Side-chain edits in a nanobody against a RelE/ParE family toxin

A largely helical surface that mixes phenylalanine and leucine with lysine, glutamate and arginine poses a double problem: a binder must cover the nonpolar groups while leaving the charges solvated or paired. Here that surface belonged to a type II toxin-antitoxin system RelE/ParE family toxin from Cyanobacteriota, and the binder was a 124-residue nanobody. Every structure and binding outcome came from prediction, and none was measured.

Target sequence: MIKYQIKFKSSTAKEFKNLPSNIQKRVGEVLEKMRENPRISGVIKLQGDDKLYRIKVGDYRLVFEIDDSEKLIRITRVRHRQDVYKK

Starting nanobody: QVQLQESGGGLVQAGGSLRLSCTTSGFTSSGDTISWFRQAPGEEREFVGAIIWSVDLTDYADSVKGRFTISRDNAKNTFYLQMNSLKTEDTAVYYCAKIGGFRLATDPSEADYWGQGTQVTVSS

Predicted starting complex, target first:
Amino acid sequence: MIKYQIKFKSSTAKEFKNLPSNIQKRVGEVLEKMRENPRISGVIKLQGDDKLYRIKVGDYRLVFEIDDSEKLIRITRVRHRQDVYKK
Amino acid sequence: QVQLQESGGGLVQAGGSLRLSCTTSGFTSSGDTISWFRQAPGEEREFVGAIIWSVDLTDYADSVKGRFTISRDNAKNTFYLQMNSLKTEDTAVYYCAKIGGFRLATDPSEADYWGQGTQVTVSS
């Protein structure tokens, strides 16, 4: 079974670096599950974009794109729930 | 059993370059972080930089940004610290460490395993 590759958008790498250490660890646990199946329990599709999905990690939200043809998950945001939809 | 061994230290003139290696064995998790720390005599260990290798996510201390680069050789389970534009204040024993979990932690107390260190001496 081919696992999905995970890449962070460069701006999202900065967001990840600012997360509390325990949240970074929990994001990693979620990402490892998503490598085998990107649509695990708790993943929802965001309206208005065919490729954007979201999952909760504590008070934070992980937003990502799924490219099934390339087996790629691109992490586009990791932000506190109050800030996830802001530019 | 997890083991880490640094190599590649030595004496180098200021402005020069040096590449350190961290050879690893016994790793069982793809989500782990390899971090580099350094310690000058009489000082605490300080963070230099880290890589979460499964996603190639790196971070560096401000004092080394733009001069140091962490990379990995997948075939050999070896991590590198490329040090360019070296300064006398870079003189220290350099350690690689394994940090469990998917974290870019900068605190030495979070490391699970340490190498034995390699001395880097930068002369003026």
């Amino acid at each position: 079974m081919i696992k999905y590759q995970i890449k962070f958008k460069s701006s999202t790498a900065k967001e990840f670096k600012n997360l509390p250490s325990n949240i970074q660890k929990r994001v990693g646990e979620v990402l490892e599950k998503m490598r085998e199946n990107p649509r695990i329990s708790g993943v929802i599709k965001l309206q208005g974009d065919d490729k954007l999905y979201r999952i909760k990690v504590g008070d934070y939200r992980l937003v990502f794109e799924i490219d099934d043809s390339e087996k790629l998950i691109r992490i586009t945001r990791v932000r506190h729930r109050q800030d996830v939809y802001k530019k | 059993q997890v083991q880490l061994q640094e190599s590649g230290g030595g004496l180098v003139q200021a402005g020069g370059s040096l590449r350190l290696s961290c050879t690893t064995s016994g790793f069982t998790s793809s989500g782990d972080t390899i971090s580099w720390f350094r310690q000058a005599p009489g000082e605490e260990r300080e963070f230099v930089g880290a890589i979460i290798w499964s996603v190639d996510l790196t971070d560096y201390a401000d004092s080394v940004k733009g001069r140091f680069t962490i990379s990995r050789d997948n075939a050999k389970n070896t991590f590198y610290l490329q040090m360019n534009s070296l300064k006398t204040e870079d003189t220290a024993v350099y350690y690689c460490a394994k940090i469990g979990g998917f974290r870019l932690a900068t605190d030495p107390s979070e490391a699970d395993y340490w190498g034995q260190g390699t001395q880097v001496t930068v002369s003026s």

Residues were numbered sequentially along each chain, without an antibody numbering scheme. In the starting model, the binder's CDR2 loop lay against target Ile6, Phe8, Ala13, Phe16 and Lys17, while CDR3 shared part of that patch and extended along the helix bearing target Gln24 and Leu31. At each step, a script edited the parent sequence, meaning the best design so far.

Step 1. Asp59Trp was examined in CDR2, and predicted binding was diminished. The aspartate had rested against target Lys17 and formed a salt bridge with it. The variant could not be placed reliably, but loss of that charge pair was a plausible cause. The edit was dropped.

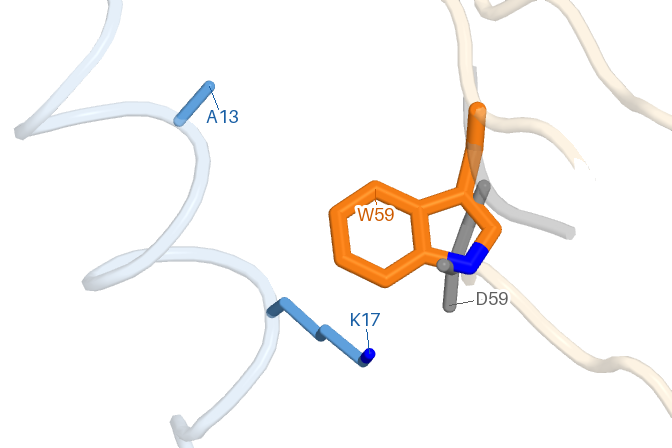
Asp59Trp is shown with target Ala13 and Lys17, the old side chain in gray, the new in orange and target residues in blue. Only one of the repeated predictions is pictured each time, with dashes for its possible hydrogen bonds; the text follows the consensus of the predictions, so the two can differ.

Step 2. Leu104Asn, in CDR3, seemed to diminish predicted affinity greatly and was discarded. The leucine had contacted target Phe16 and Lys17 and made a backbone hydrogen bond to target Gln24. No dependable pose emerged; a polar amide was probably a poor cover for the phenyl ring.

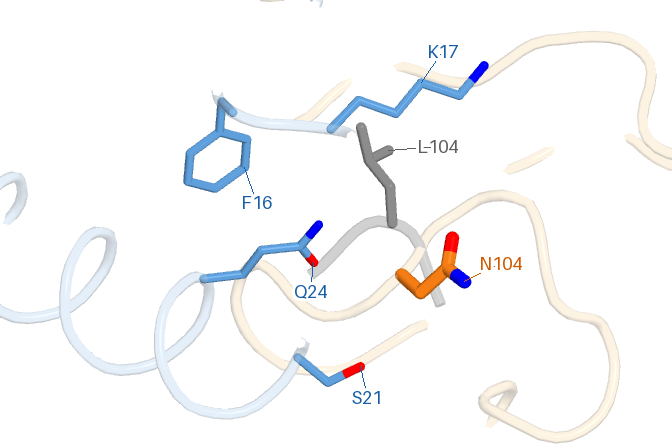
Leu104Asn is shown with target Phe16, Lys17, Ser21 and Gln24.

Step 3. Following Ser30Met, Arg103Lys and Leu104Met, the binder was expected to bind far less tightly. In the parent sequence, which was retained, Ser30 of CDR1 hydrogen-bonded to target Glu32, and Arg103 lay along target Ser21, Gln24 and Lys25. Methionine could not supply the serine's hydroxyl, but the new geometry was uncertain and no single edit could be blamed.

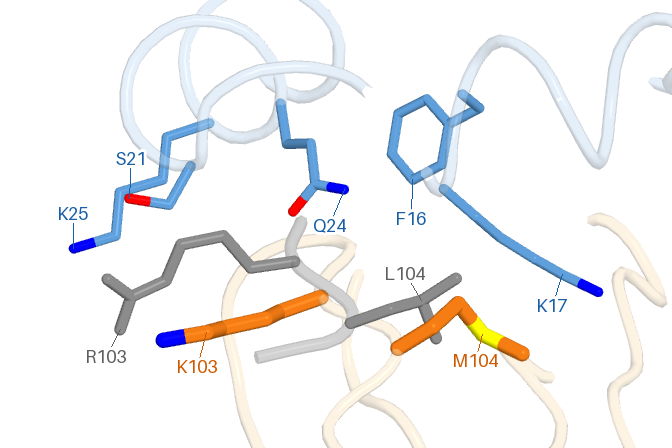
Leu104Met and Arg103Lys are shown with target Phe16, Lys17, Gln24 and Lys25.

Step 4. Phe102Trp with Leu104Arg seemed to hurt modelled binding severely, and neither was kept. Binder Phe102 had nestled among target Phe8, Phe16, Gly28 and Leu31. The new contacts were unresolved; a larger ring, a charge beside target Phe16, or both may have disturbed this nonpolar patch.

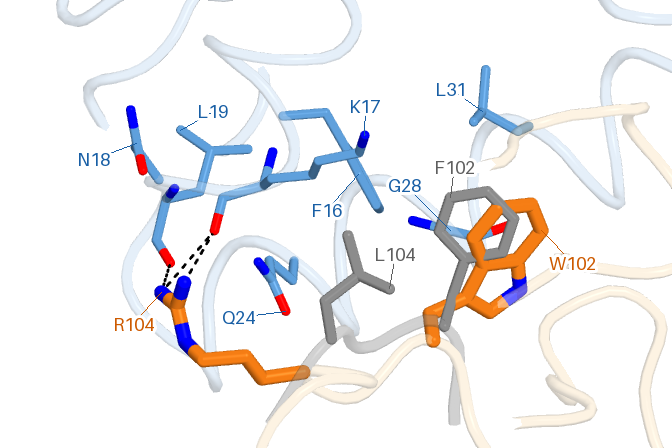
Phe102Trp and Leu104Arg are shown with target Phe16, Lys17, Gly28 and Leu31.

Step 5. Ser54Glu and Leu57Ile were examined in CDR2, and predicted binding was essentially unaffected. Glutamate turned a glancing contact with target Arg35 into a salt bridge, and isoleucine added target Phe8 to contacts with Ala13 and Phe16. Binder Ser30 lost its hydrogen bond to target Glu32, perhaps offsetting these gains. The parent sequence stood.

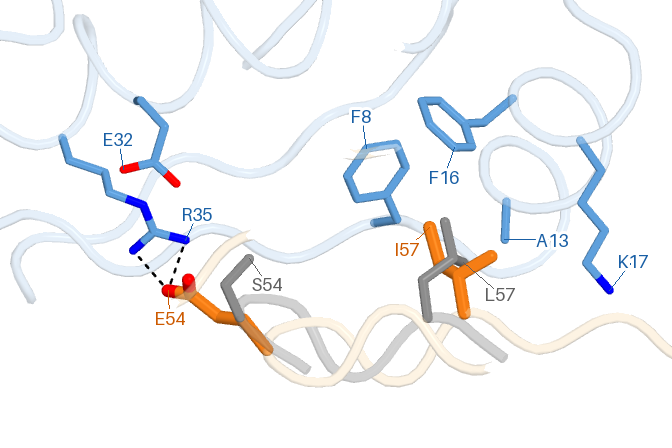
Leu57Ile and Ser54Glu are shown with target Phe8, Ala13, Phe16 and Arg35.

Step 6. Ser30Tyr, Phe102Arg and Arg103Tyr seemed to diminish computed affinity sharply and were rejected. All three replaced residues that touched the target, and no trustworthy pose resulted. Placing arginine among target Phe8, Phe16 and Leu31 was one possible cost.

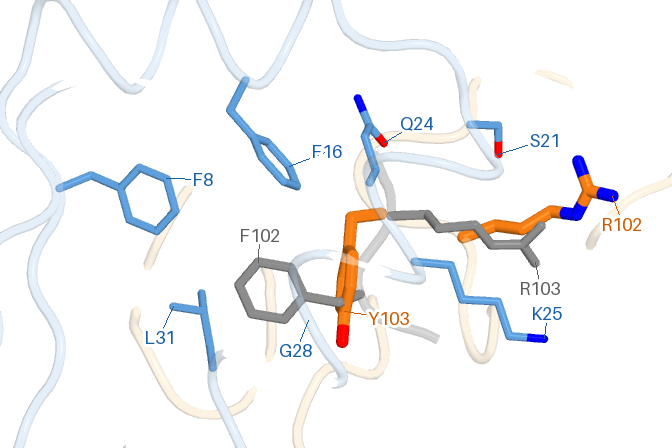
Phe102Arg and Arg103Tyr are overlaid on the earlier pose with target Phe8, Phe16, Gln24 and Leu31.

Step 7. Following Arg103Leu and Leu104Met, the binder was predicted to bind about as tightly as the parent sequence, which stayed in place. Leucine preserved the arginine's contacts, suggesting that charge was dispensable there. Methionine kept target Lys17 and the backbone bond to Gln24 but lost Phe16. Possibly in compensation, binder Ser54 gained a hydrogen bond to target Arg35, and binder Asp56 a salt bridge to target Lys7.

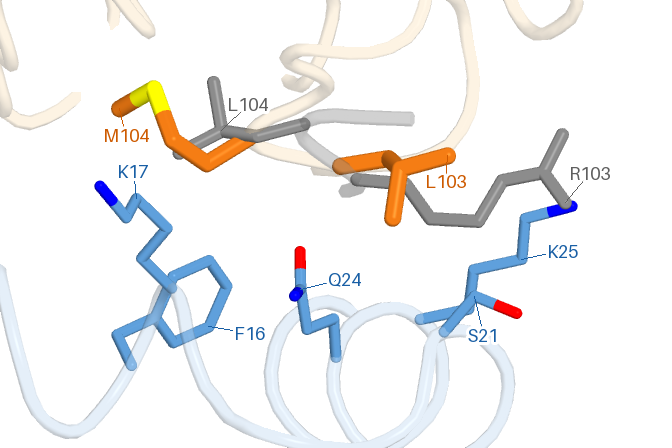
Arg103Leu and Leu104Met are shown with target Phe16, Lys17, Ser21, Gln24 and Lys25.

Step 8. Ile52Met, in CDR2, seemed to hurt predicted binding and was dropped. The isoleucine had pressed against target Phe16. Methionine's placement was uncertain, but its flexible, unbranched chain may have fitted the ring less well.

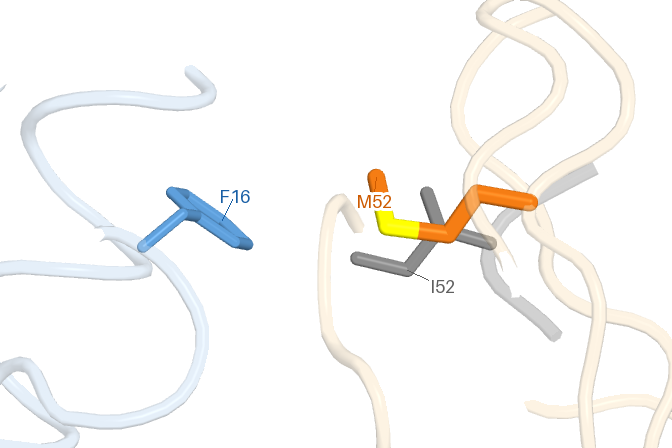
Ile52Met is shown with target Phe16.

Step 9. Leu104Thr was examined, and modelled binding was diminished. No reliable structure was obtained, although the shorter, more polar threonine presumably covered target Phe16 and Lys17 less effectively. Leucine was retained.

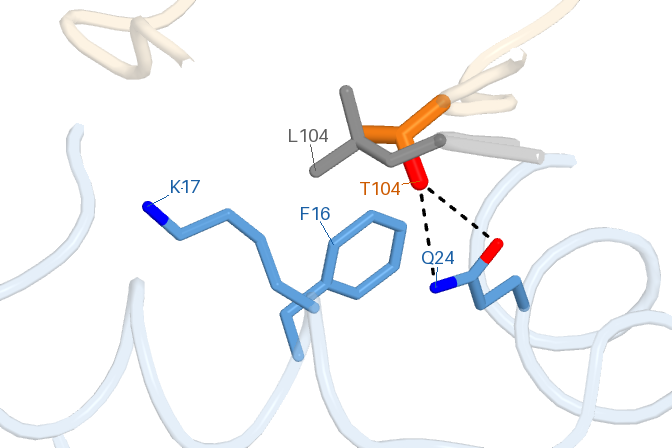
Leu104Thr is shown with target Phe16, Lys17 and Gln24.

Step 10. Val55Leu, Leu104Ser and Thr106Ser seemed to diminish predicted affinity greatly, and the set was discarded. Binder Val55 had touched target Ile6 and Phe8, whereas binder Thr106 had no stable partner. The variant's pose was unresolved. Steps 2 and 9 cast suspicion on the polar residue at position 104, though its effect was not isolated.

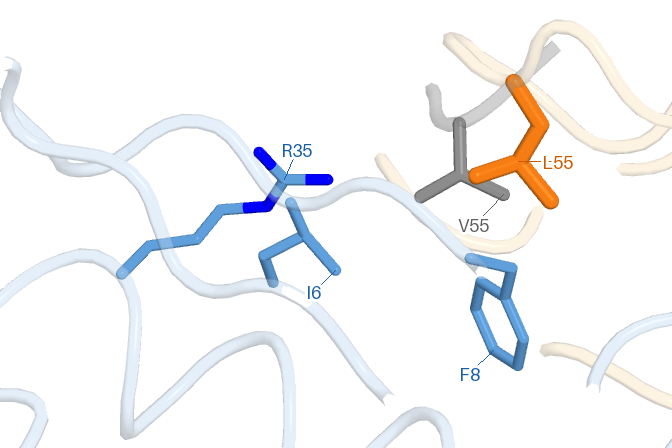
Val55Leu is overlaid on the earlier pose with target Ile6, Phe8 and Arg35.

Step 11. Following Val55Leu, Thr58Tyr and Thr106Ser, the binder was expected to bind more tightly, and it became the parent sequence. Binder Leu55 met target Leu31 instead of Ile6 and Phe8, while binder Phe102 left target Phe8, Phe16 and Leu31 for Glu29 and Glu32. Binder position 58 lost its backbone hydrogen bond to target Lys17, and neither it nor Ser106 made a persistent contact. The longer leucine may have prompted the rearrangement. Because two edits were shared with step 10, the result further implicated Leu104Ser there.

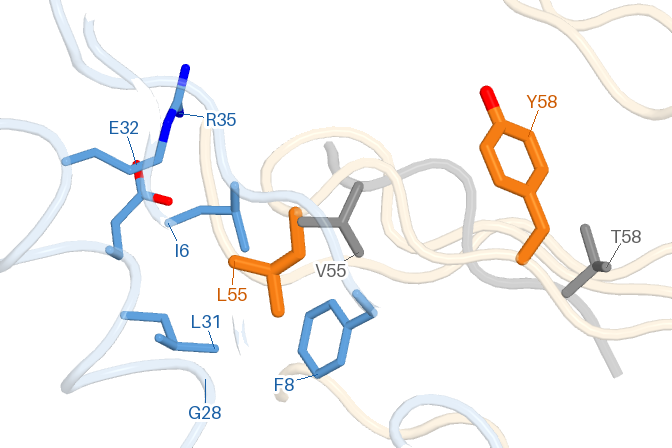
Val55Leu and Thr58Tyr are shown with target Ile6, Phe8, Leu31 and Glu32.

Step 12. Ser54Lys, Leu55Arg and Phe102Trp seemed to hurt computed binding severely and were rejected. Binder Ser54 had by then been hydrogen-bonding to target Glu32, and binder Phe102 had lain over target Gly28, Glu29 and Glu32. The variant had no credible pose; a charge beside target Leu31 or crowding against the helix could have contributed.

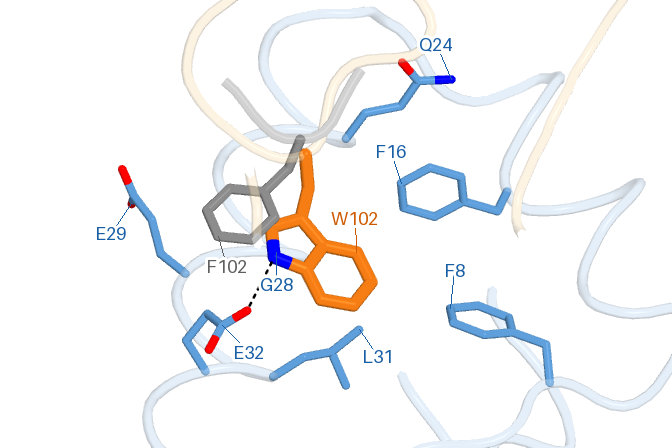
Phe102Trp is shown with target Gly28, Glu29, Leu31 and Glu32.

Step 13. Ser54Trp, Leu55Tyr and Leu104Thr were examined, and predicted binding was greatly diminished. The new contacts could not be assigned. Threonine had already been unfavorable alone, and large rings near target Leu31 and Glu32 may have added strain. None was kept.

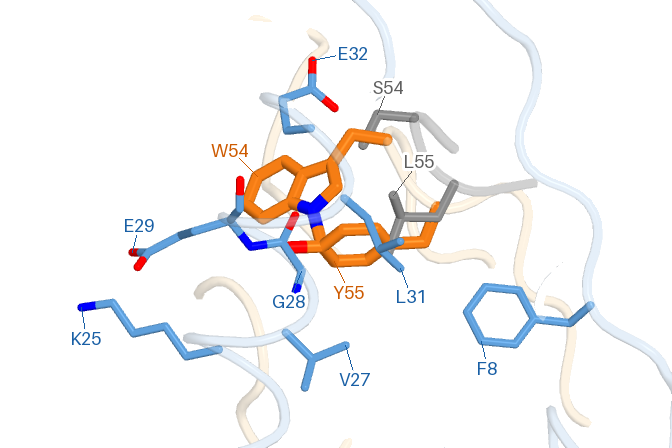
Leu55Tyr and Ser54Trp are overlaid on the earlier pose with target Phe8, Gly28, Leu31 and Glu32.

Step 14. Gly101Tyr, in CDR3, seemed to enhance predicted affinity and was carried forward. Glycine had only grazed target Lys25, whereas tyrosine leaned on target Glu29. Binder Arg103 also gained a hydrogen bond to target Gln24, and binder Leu104 regained contact with target Lys17. The ring probably added contact area, and replacing glycine may have steadied the loop.

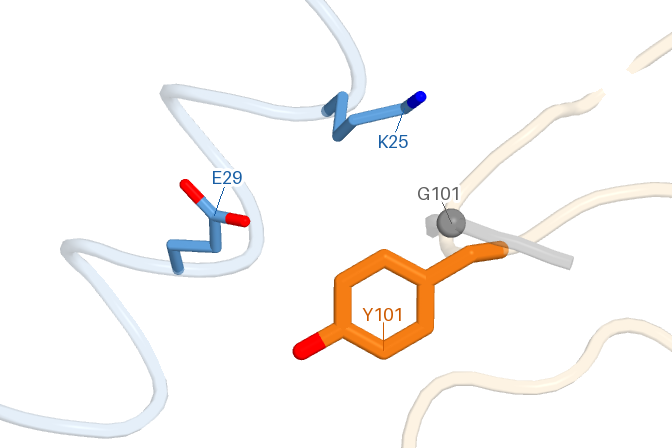
Gly101Tyr is shown with target Lys25 and Glu29.

Step 15. Following Ala105Thr and Ala111Tyr in CDR3, the binder was predicted to bind more tightly, and both edits entered the parent sequence. Neither position touched the target consistently before or after. Binder Phe102 gained target Lys25 and binder Tyr101 lost target Glu29, but these contacts did not explain the improvement.

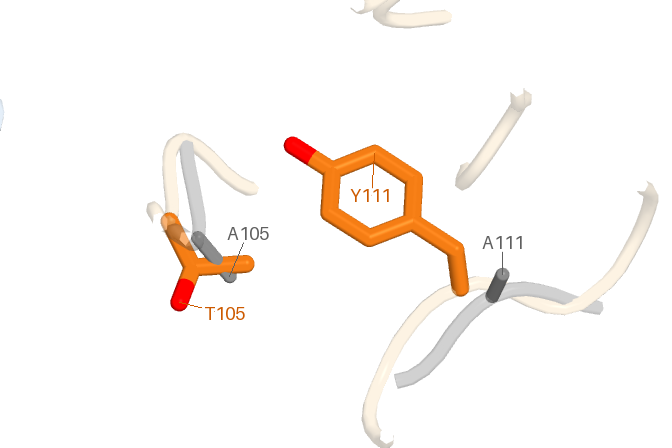
Ala105Thr and Ala111Tyr are shown, with no target residue close enough to draw.

Step 16. Asp56Asn with Leu104Ala seemed to hurt modelled binding, and the pair was dropped. Asparagine hydrogen-bonded to the backbone of target Ile6, which aspartate had merely brushed, but binder Ser54 lost a backbone hydrogen bond to target Arg35. Alanine kept the leucine's partners, although its methyl group probably buried less of target Phe16. Either edit could have been responsible.

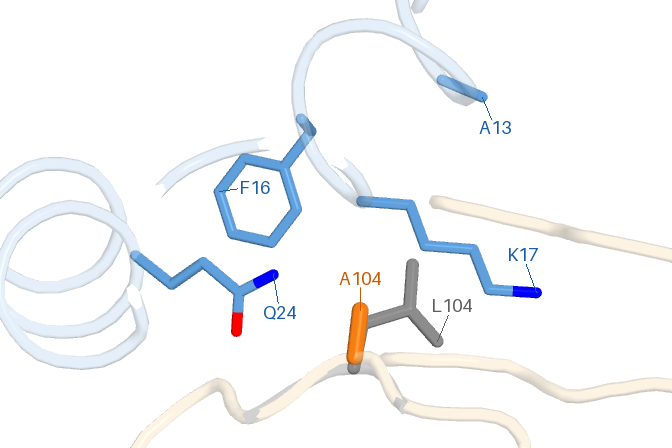
Leu104Ala is shown with target Ala13, Phe16, Lys17 and Gln24.

Step 17. Leu55Gln and Phe102Trp were examined, and predicted binding was sharply diminished. Glutamine touched target Ile6 instead of Leu31. Tryptophan left target Lys25 and Glu29, reached Phe8, Phe16 and Leu31, and hydrogen-bonded to Glu32. However, binder Ser54 lost its bonds to target Glu32 and Arg35, and binder Ser106 lost one it had acquired to target Lys17. The ring's new contacts apparently did not repay these losses, and both edits were rejected.

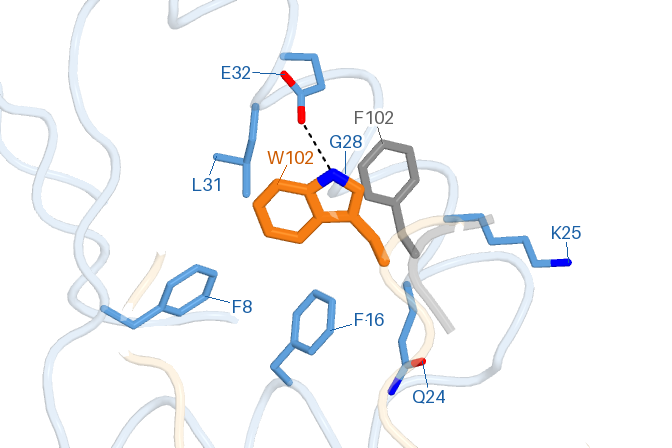
Phe102Trp is shown with target Phe8, Phe16, Gly28, Leu31 and Glu32.

Step 18. Leu55Val seemed to diminish computed affinity, so leucine stayed. Valine touched target Ile6 and Phe8 as well as Leu31, yet binder Ser54 lost its bond to target Glu32, and binder Phe102 lost target Lys25 and Glu29. This reversion isolated a benefit of leucine, which may have lain in positioning nearby binder residues against the helix.

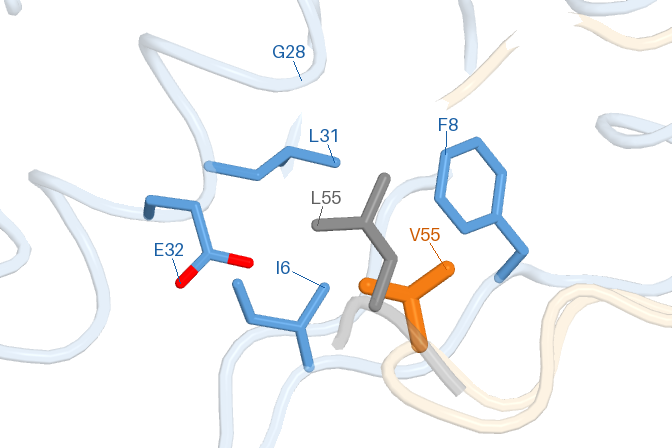
Leu55Val is shown with target Ile6, Phe8, Leu31 and Glu32.

Step 19. Following Leu57Asp, Leu104Ile and Ser106Thr, the binder was expected to bind far less tightly, and the set was discarded. Binder Leu57 had covered target Phe8, Ala13 and Phe16, where a carboxylate would probably be costly to bury. Altered branching at the other two positions, both beside target Lys17, could also have mattered, but the pose was too uncertain to tell.

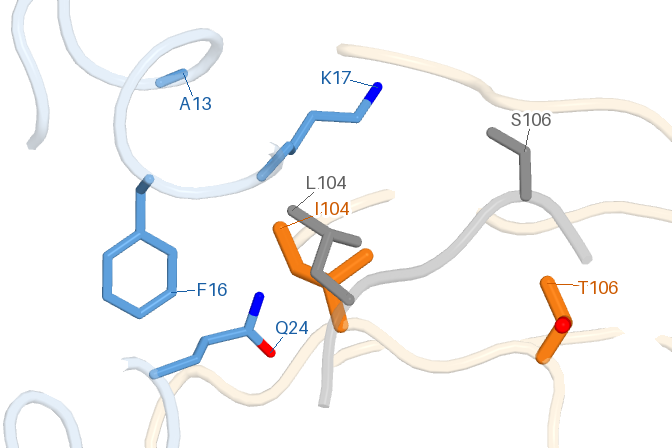
Leu104Ile and Ser106Thr are shown with target Ala13, Phe16, Lys17 and Gln24.

The best design overall came from step 15 and was predicted to bind far better than the starting nanobody. It carried Val55Leu, Thr58Tyr, Gly101Tyr, Ala105Thr, Thr106Ser and Ala111Tyr, and its interface was modelled with confidence.

Final sequence: QVQLQESGGGLVQAGGSLRLSCTTSGFTSSGDTISWFRQAPGEEREFVGAIIWSLDLYDYADSVKGRFTISRDNAKNTFYLQMNSLKTEDTAVYYCAKIGYFRLTSDPSEYDYWGQGTQVTVSS

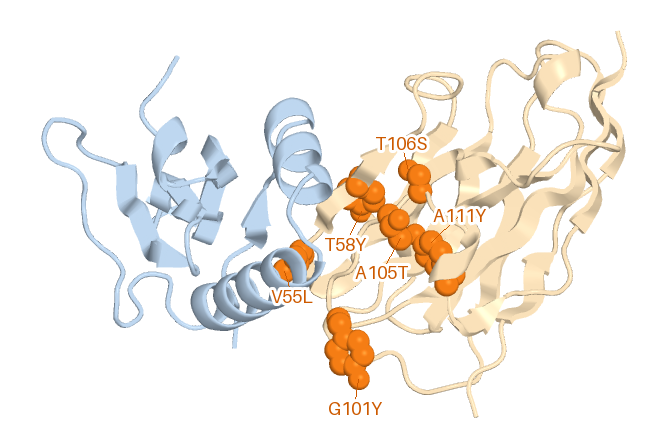
The whole final complex is shown with the target in pale blue, the binder in pale orange and side chains differing from the start as orange spheres.

Against this target, the predictions favored an aliphatic core: binder Ile52, Leu57 and Leu104 around target Phe16, and binder Leu55 on target Leu31. They also favored aromatic rings along the helix, with binder Tyr101 on target Lys25 and binder Phe102 across target Lys25, Gly28, Glu29 and Glu32. Short polar side chains completed the interface, with binder Asp59 and Ser106 engaging target Lys17, and binder Ser30 and Ser54 engaging target Glu32. Within paired edits, the binder tolerated Glu54, Ile57, Leu103 and Met104.

The predictions disfavored polar residues at binder position 104, tryptophan at 59, methionine at 52 and valine at 55. Alanine at 104, tryptophan or arginine at 102, and polar or charged residues at 55 or 57 also fared poorly, although only combinations were tried. Overall, the models favored side chains that preserved the surrounding interactions, and extra contacts at an edited position did not by themselves ensure better predicted binding.